# Nanobody mutations against a SPOR domain-containing protein

The target is a SPOR domain-containing protein from Actinomycetes, possibly one domain of it: MARLMHVTSPEVFRAIVTTSTDGRPDFVLIYGPFEDKRQASAAITRAKRDPQRWYYGDPKPTVTGTVQRAALVWEDVE

The starting nanobody, numbered sequentially along its chain: QVQLVETGGGLVQPGGSLRLSCTASGFTDYALQETWYRQAPGKQRELVAVITIENGKTNYTDSVRGRFTISRDNTKNMVYLQMNSLKPEDTAVYYCNVPGYNSWGQGTQVTVSS

Computed backbone of the complex, before any changes:
Amino acid sequence: MARLMHVTSPEVFRAIVTTSTDGRPDFVLIYGPFEDKRQASAAITRAKRDPQRWYYGDPKPTVTGTVQRAALVWEDVE
Amino acid sequence: QVQLVETGGGLVQPGGSLRLSCTASGFTDYALQETWYRQAPGKQRELVAVITIENGKTNYTDSVRGRFTISRDNTKNMVYLQMNSLKPEDTAVYYCNVPGYNSWGQGTQVTVSS
Repeated sequence: MARLMHVTSPEVFRAIVTTSTDGRPDFVLIYGPFEDKRQASAAITRAKRDPQRWYYGDPKPTVTGTVQRAALVWEDVE
Repeated sequence: QVQLVETGGGLVQPGGSLRLSCTASGFTDYALQETWYRQAPGKQRELVAVITIENGKTNYTDSVRGRFTISRDNTKNMVYLQMNSLKPEDTAVYYCNVPGYNSWGQGTQVTVSS
């Protein structure tokens, strides 16, 4: 069953999380969307604590993250 | 109530191909990325492939780049992993998911053995 989108919030948030490991390509994971920016911030904190890896034997990567905001704008459809 | 169902696994010889499928009810209109992971016996689950839904861009772990292709059928809400030139080290249970979702399906077993 599809989840209904919340229509009462004028904005949503997401976390952009970049993971860097020596000798491996960086990768980006995007968490969200969330109605509360604290959920996006928590996703970054969790990713720093328990980061994803390309390989299970890789050393602990460096994780950085930012929170992005998007405003919802209603427009007529042609 | 999100449900993740992975199918398409099996036993295949080295050099063979398999196509895995993922059905994810409850995510499909809201997910920003879809992912494949794998977990070999006695090892931690690792990220294999990512597709970003809005622009179709993909990324892969180095060991599968050029051999595996993640793709999505938006009309059927299906995610696929095409696996070519399979090697014994690809043996694992494969799982689909989305970043930050902490519930997993049963996975599908891929075994590459002569």

Nothing here is measured: all structures and effects on binding are computed predictions.

## E54Y+G100A

Problem: Does E54Y+G100A hurt the nanobody's binding?

Solution: Yes, it hurts predicted binding. In the parent, meaning the best design so far, binder E54 in CDR2 grazes target R14, and binder G100 in CDR3 grazes target Y31. The variant cannot be placed reliably, so neither mutation can be singled out. The starting design remains the parent.

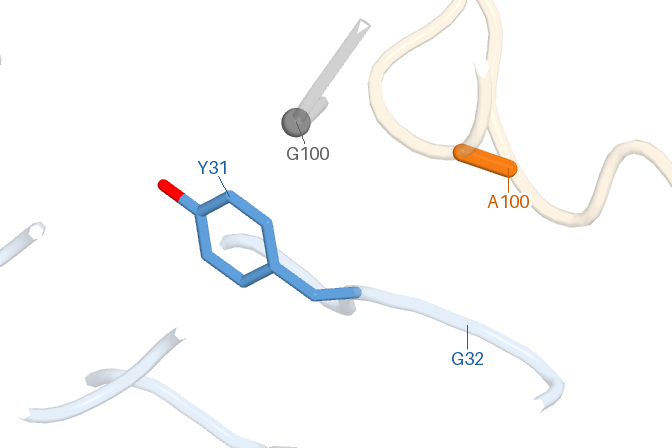
G100A overlaid on the parent's pose near target Y31 and G32, with the old side chain gray, the new one orange and target residues blue. Here and below, any dashes link polar atoms that lie close in one sampled model; the description keeps to bonds found in a majority of the models.

## N59I

Problem: Does N59I improve complementarity with the target?

Solution: No, modelled binding worsens. Binder N59 in CDR2 rests against target W54, whereas the isoleucine variant has no dependable pose. A greasier side chain, it seems, does not automatically suit a neighbouring tryptophan.

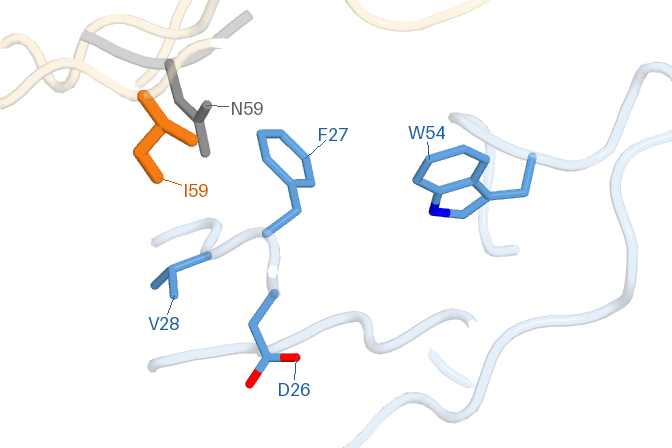
N59I beside target D26, F27, V28 and W54.

## G26V+N59F

Problem: May I ask whether G26V+N59F loosens the binder's hold?

Solution: Yes, the predicted hold is reduced. Binder G26 in CDR1 brushes target A2 and R3, while N59 meets target W54. Phenylalanine could in principle stack on that tryptophan, but no convincing pose emerges, and either mutation may be responsible.

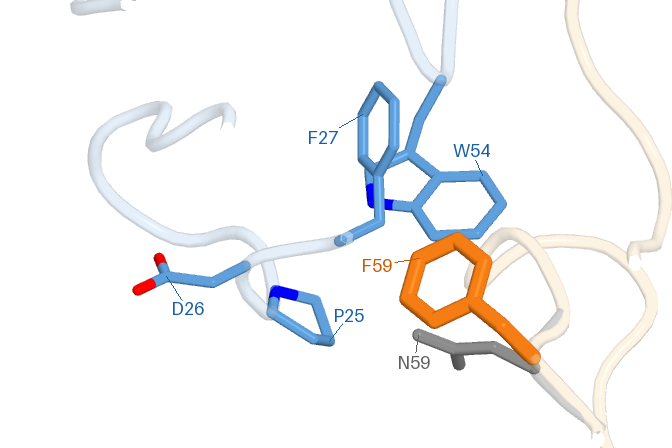
N59F overlaid on the parent's pose near target P25, D26, F27 and W54.

## D29L+P99I

Problem: Would you call D29L+P99I a gain or a loss for binding?

Solution: Seemingly a loss, as computed. Binder D29 in CDR1 has no lasting target contact, but P99 in CDR3 lies against target L29 and Y31. Removing the compact proline ring may spoil that fit, although the variant's placement is too uncertain to tell.

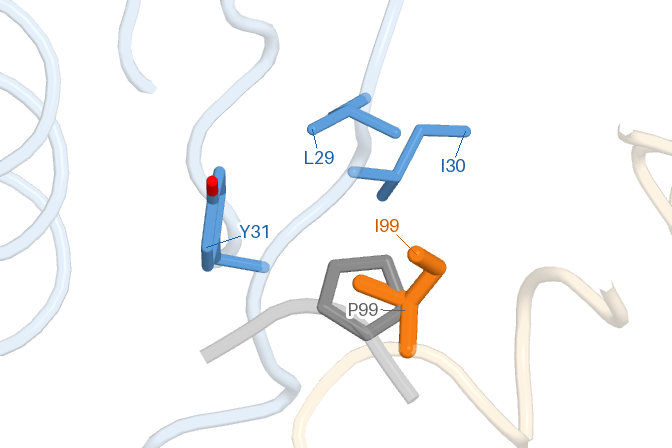
P99I beside target L29, I30 and Y31.

## Q33I

Problem: True or false: Q33I strengthens binding.

Solution: False; predicted binding gets weaker. Binder Q33 in CDR1 hydrogen-bonds to the backbone of target V28 and I30 and packs against target L29 and I30. An isoleucine side chain cannot form those bonds, which plausibly explains why the variant finds no settled pose.

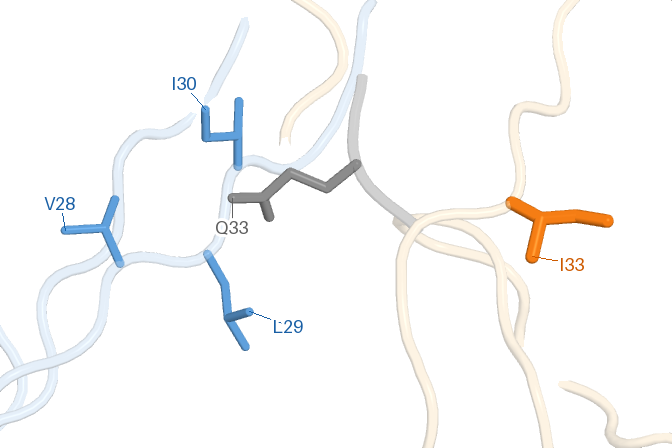
Q33I overlaid on the parent's pose near target V28, L29 and I30.

## T52N+P99L

Problem: Does T52N+P99L hurt binding?

Solution: Yes, binding is expected to suffer. Binder T52 in CDR2 has no consistent partner, while P99 packs against target L29 and Y31. The new contacts are unresolved. Leucine, like isoleucine, may be a poor substitute for the rigid ring, but T52N could also contribute.

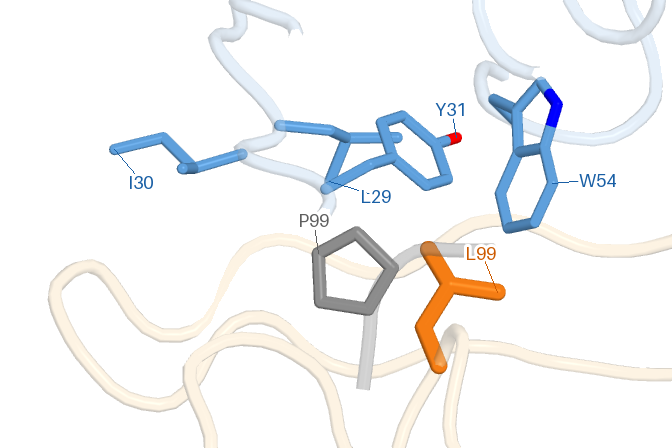
P99L beside target L29, I30, Y31 and W54.

## V50P

Problem: Does V50P improve the fit at the interface?

Solution: No, computed binding worsens. Binder V50 in CDR2 makes a hydrophobic contact with target L29, and the variant lacks a trustworthy pose. Proline restricts the backbone and removes its amide hydrogen, so it may distort this part of the nanobody.

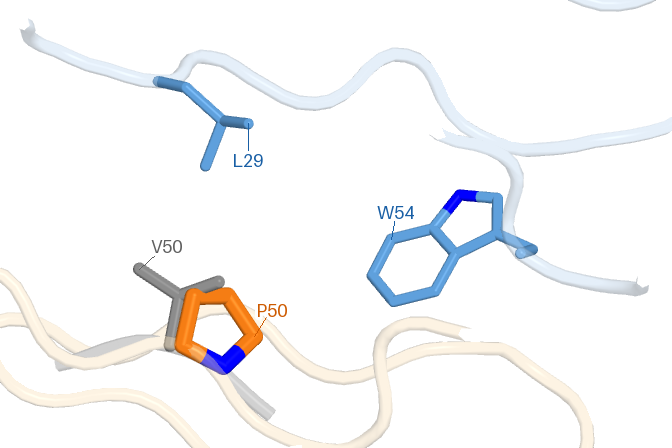
V50P overlaid on the parent's pose near target L29 and W54.

## Y30D

Problem: Does Y30D reduce how well the binder holds on?

Solution: Yes, the modelled hold is reduced. Binder Y30 in CDR1 leans on target R3 and M5. Aspartate might seem a natural partner for arginine, but no reliable pose supports that pairing. Losing the broad aromatic surface probably costs more than the charge offers.

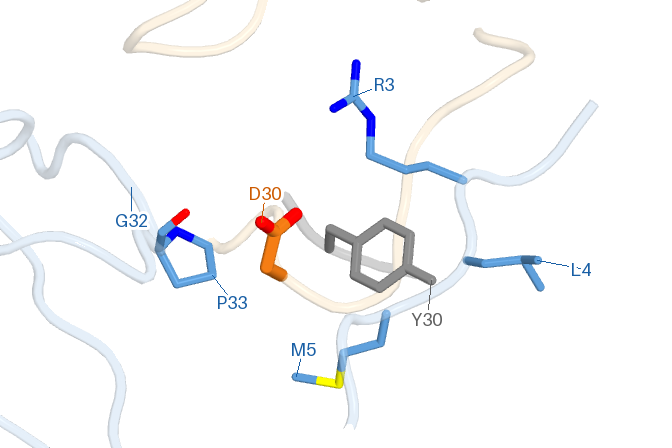
Y30D overlaid on the parent's pose near target R3, M5 and P33.

## T28E+T52N

Problem: In your view, is T28E+T52N a gain or a loss?

Solution: Apparently a loss, by prediction. Neither binder T28 in CDR1 nor T52 in CDR2 touches the target steadily, and the variant's position is uncertain. The contacts do not explain this result.

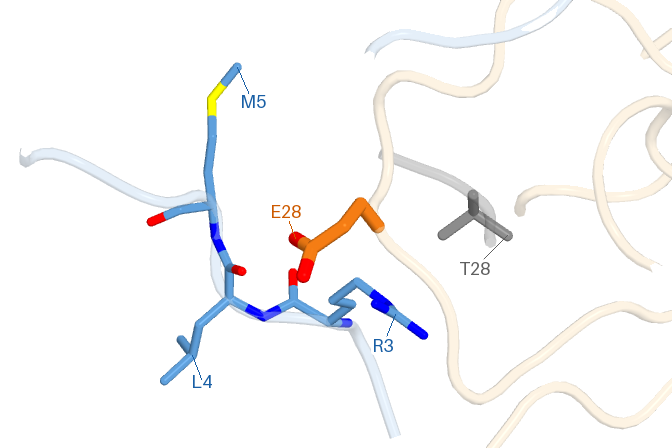
T28E overlaid on the parent's pose near target R3, L4 and M5.

## D29N+N59L

Problem: True or false: D29N+N59L strengthens binding.

Solution: False; modelled binding weakens. Binder D29 has no regular partner, N59 contacts target W54, and the variant cannot be positioned with confidence. Isoleucine, phenylalanine and leucine at binder position 59 all accompany losses, suggesting that hydrophobic bulk fits poorly, though only N59I isolates the effect.

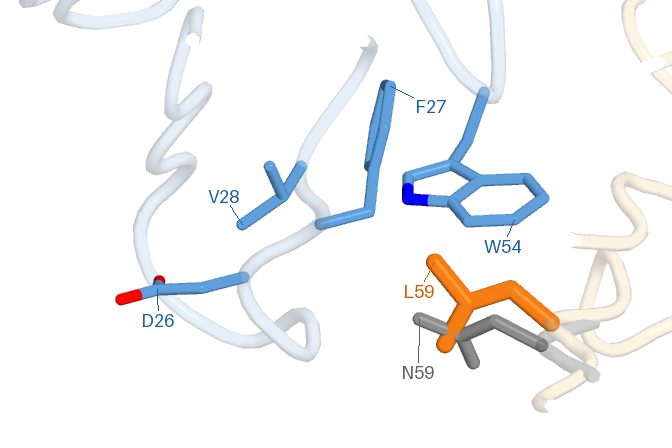
N59L beside target D26, F27, V28 and W54.

## G26D+L32Q

Problem: Does G26D+L32Q hurt binding?

Solution: No, it is predicted to help, and this variant becomes the parent. Binder L32 in CDR1 packs against target R14, I30, G32 and P33. Glutamine keeps the packing with I30 and P33 and hydrogen-bonds to R14, so its amide seems to suit this partly polar patch. Binder D26 has no stable contact, giving up glycine's faint touch on target A2 and R3. The contacts point toward L32Q, but the two mutations are not tested apart.

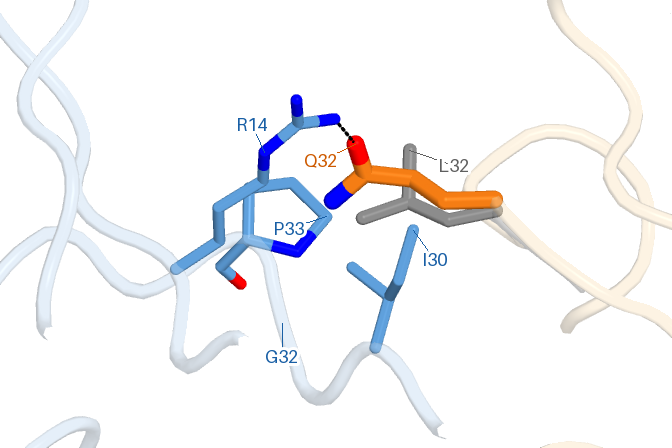
L32Q beside target R14, I30, G32 and P33.

## E54Y+P99I

Problem: Does E54Y+P99I improve complementarity with the target?

Solution: No, predicted binding worsens greatly. In the new parent, binder E54 forms a salt bridge with target R14, and P99 still meets target L29 and Y31. The variant has no credible pose. Tyrosine removes the charge and isoleucine removes the ring, so the damage may come from both sites.

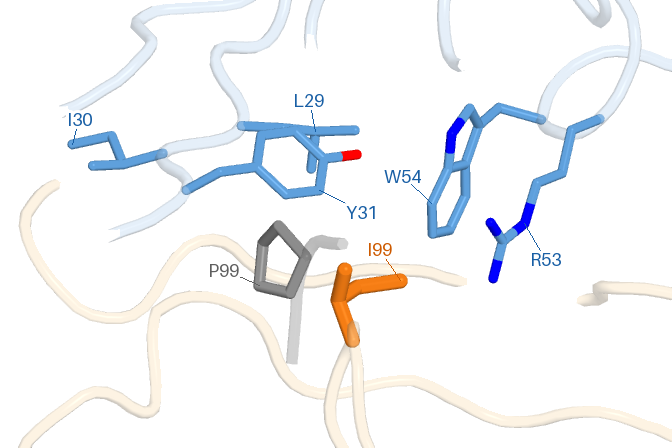
P99I beside target L29, I30, Y31, R53 and W54.

## D29V+T52N

Problem: May I ask whether D29V+T52N weakens the binder's grip?

Solution: Yes, the computed grip is weaker. Binder D29 makes no persistent contact, T52 only skims target I30, and the variant's placement is unresolved, so contacts explain little. T52N recurs in losing variants, but always alongside another mutation.

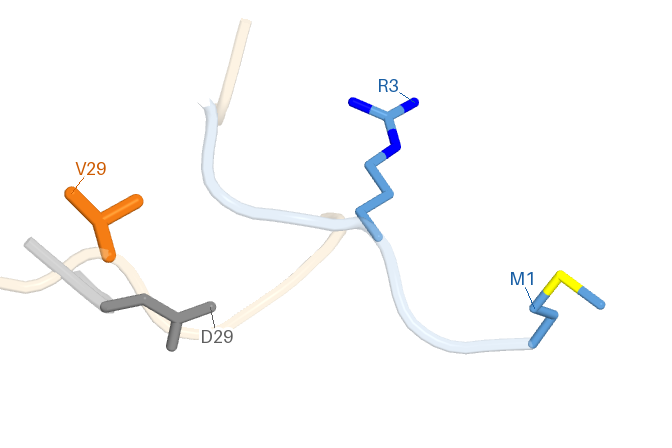
D29V near target M1 and R3.

## D29F+N59S

Problem: Would you judge D29F+N59S a gain or a loss?

Solution: Seemingly a gain in predicted binding, and both mutations join the parent. Binder position 29 has no steady target contact before or after. Binder S59 keeps the packing against target W54 but loses asparagine's hydrogen bond to the backbone of target D26. A small polar residue may sit more comfortably here, yet the contacts do not account for the gain, and neither mutation can claim it alone.

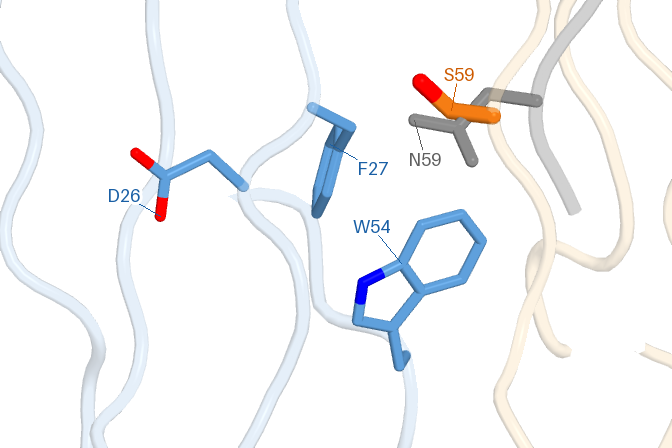
N59S beside target D26, F27 and W54.

## S59D

Problem: True or false: S59D strengthens binding.

Solution: False; computed binding gets weaker. Serine packs against target W54, whereas aspartate only brushes target D26, F27 and W54, perhaps because its charge is unwelcome beside an acid and two aromatic rings.

The effects spread. Binder Q32 loses a hydrogen bond to the backbone of target G32, binder Y37 loses one to target Q52, and binder L47 shifts from target F27 to L29. New packing of binder Y30 on target M5 and binder D62 on target Y55 apparently cannot compensate.

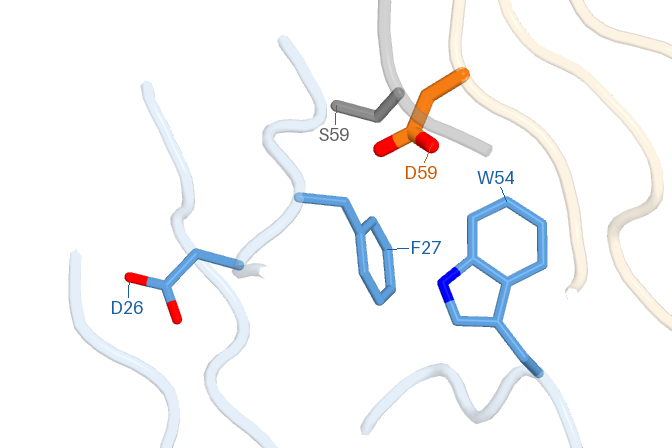
S59D beside target D26, F27 and W54.

## Q33I on the current parent

Problem: Does Q33I hurt binding in this background?

Solution: Yes, it hurts predicted binding severely. Binder Q33 still bonds to the backbone of target V28 and I30 while packing against L29 and I30, and isoleucine again leaves no dependable pose. The same direction of change in two parents suggests that this target strand needs a hydrogen-bonding partner.

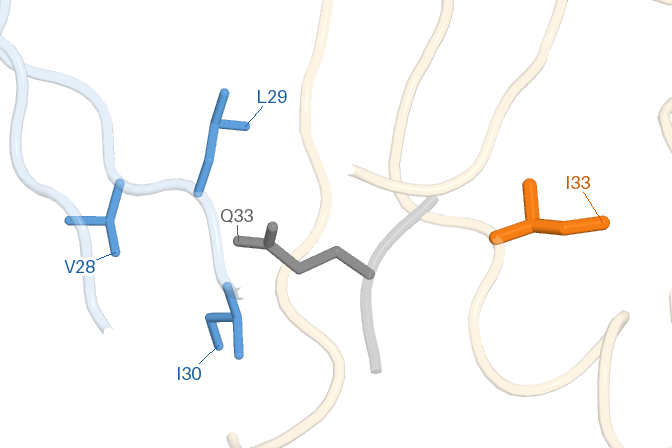
Q33I overlaid on the parent's pose near target V28, L29 and I30.

## V50I

Problem: Does V50I improve complementarity at the interface?

Solution: Yes, modelled binding improves, and V50I is carried forward. Valine packs only against target L29, while isoleucine also reaches target F27. The extra carbon probably fills space over this hydrophobic strand while preserving valine's branched shape and, unlike proline, an ordinary backbone.

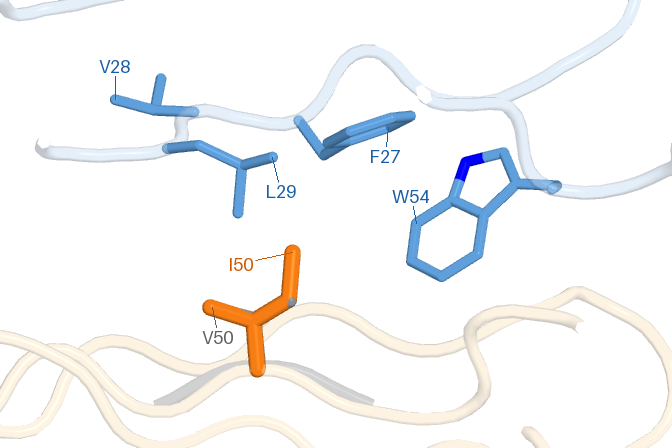
V50I beside target F27, V28, L29 and W54.

## F27L

Problem: Does F27L in the binder reduce its hold on the target?

Solution: No, the predicted hold is essentially unaffected, and the parent keeps its phenylalanine. Neither side chain at this CDR1 position engages the target consistently, which may be why one hydrophobic residue can stand in for the other.

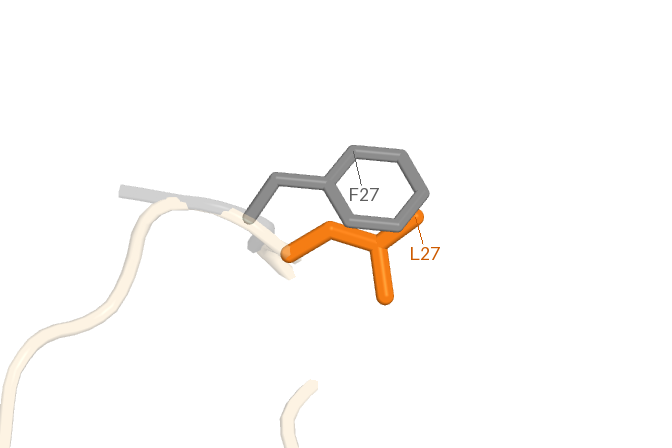
Binder F27L, with no target residue close enough to be drawn.

## I50V+P99Q

Problem: Is I50V+P99Q a gain or a loss, in your view?

Solution: A large loss, as computed, so the parent stands. Binder V50 keeps target L29 but gives up F27. Binder Q99 keeps target L29 and Y31 but lacks the contact with I30 that proline makes in this parent. The hydrogen bond from binder Y37 to target Q52 also disappears. Undoing V50I probably explains part of the drop, and a flexible, polar glutamine on a hydrophobic patch may add to it.

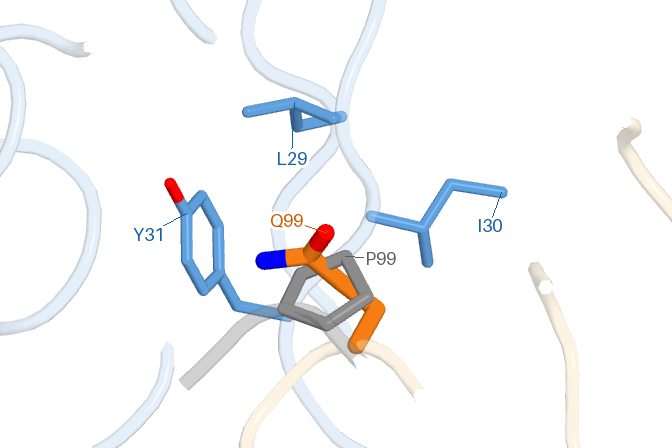
P99Q beside target L29, I30 and Y31.

## G26D+D29F+L32Q+V50I+N59S

The best design overall combines these mutations. It is predicted to bind far better than the starting nanobody, with moderate confidence in its modelled interface.

Its sequence: QVQLVETGGGLVQPGGSLRLSCTASDFTFYAQQETWYRQAPGKQRELVAIITIENGKTSYTDSVRGRFTISRDNTKNMVYLQMNSLKPEDTAVYYCNVPGYNSWGQGTQVTVSS

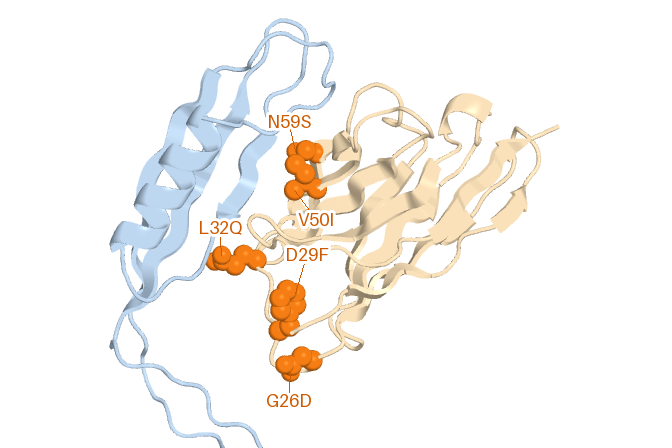
The whole final complex, with the target pale blue, the binder pale orange and the side chains that differ from the start as orange spheres.

## What the predictions favor

The predictions favor a binder that meets the target strand from F27 to Y31 with both hydrogen bonds and close hydrophobic packing. Binder Q33 supplies an amide for the backbone of target V28 and I30. Binder I50 covers target F27 and L29, and the compact ring of binder P99 lies against target L29, I30 and Y31.

Around target R14, they favor polar partners: a hydrogen bond from binder Q32 and a salt bridge from binder E54. Beside target W54, they favor a small, neutral, polar residue such as serine at binder position 59. The framework contributes too, although no variant probes it: binder L47 and T61 pack against target W54, binder Y37 bonds to target Q52, and binder D62 pairs with target R24.

The predictions argue against isoleucine at binder position 33, proline at 50, aspartate at 30, and aspartate or hydrophobic bulk at 59. Replacing binder P99 or E54 also looks unfavorable, though that evidence comes only from paired mutations.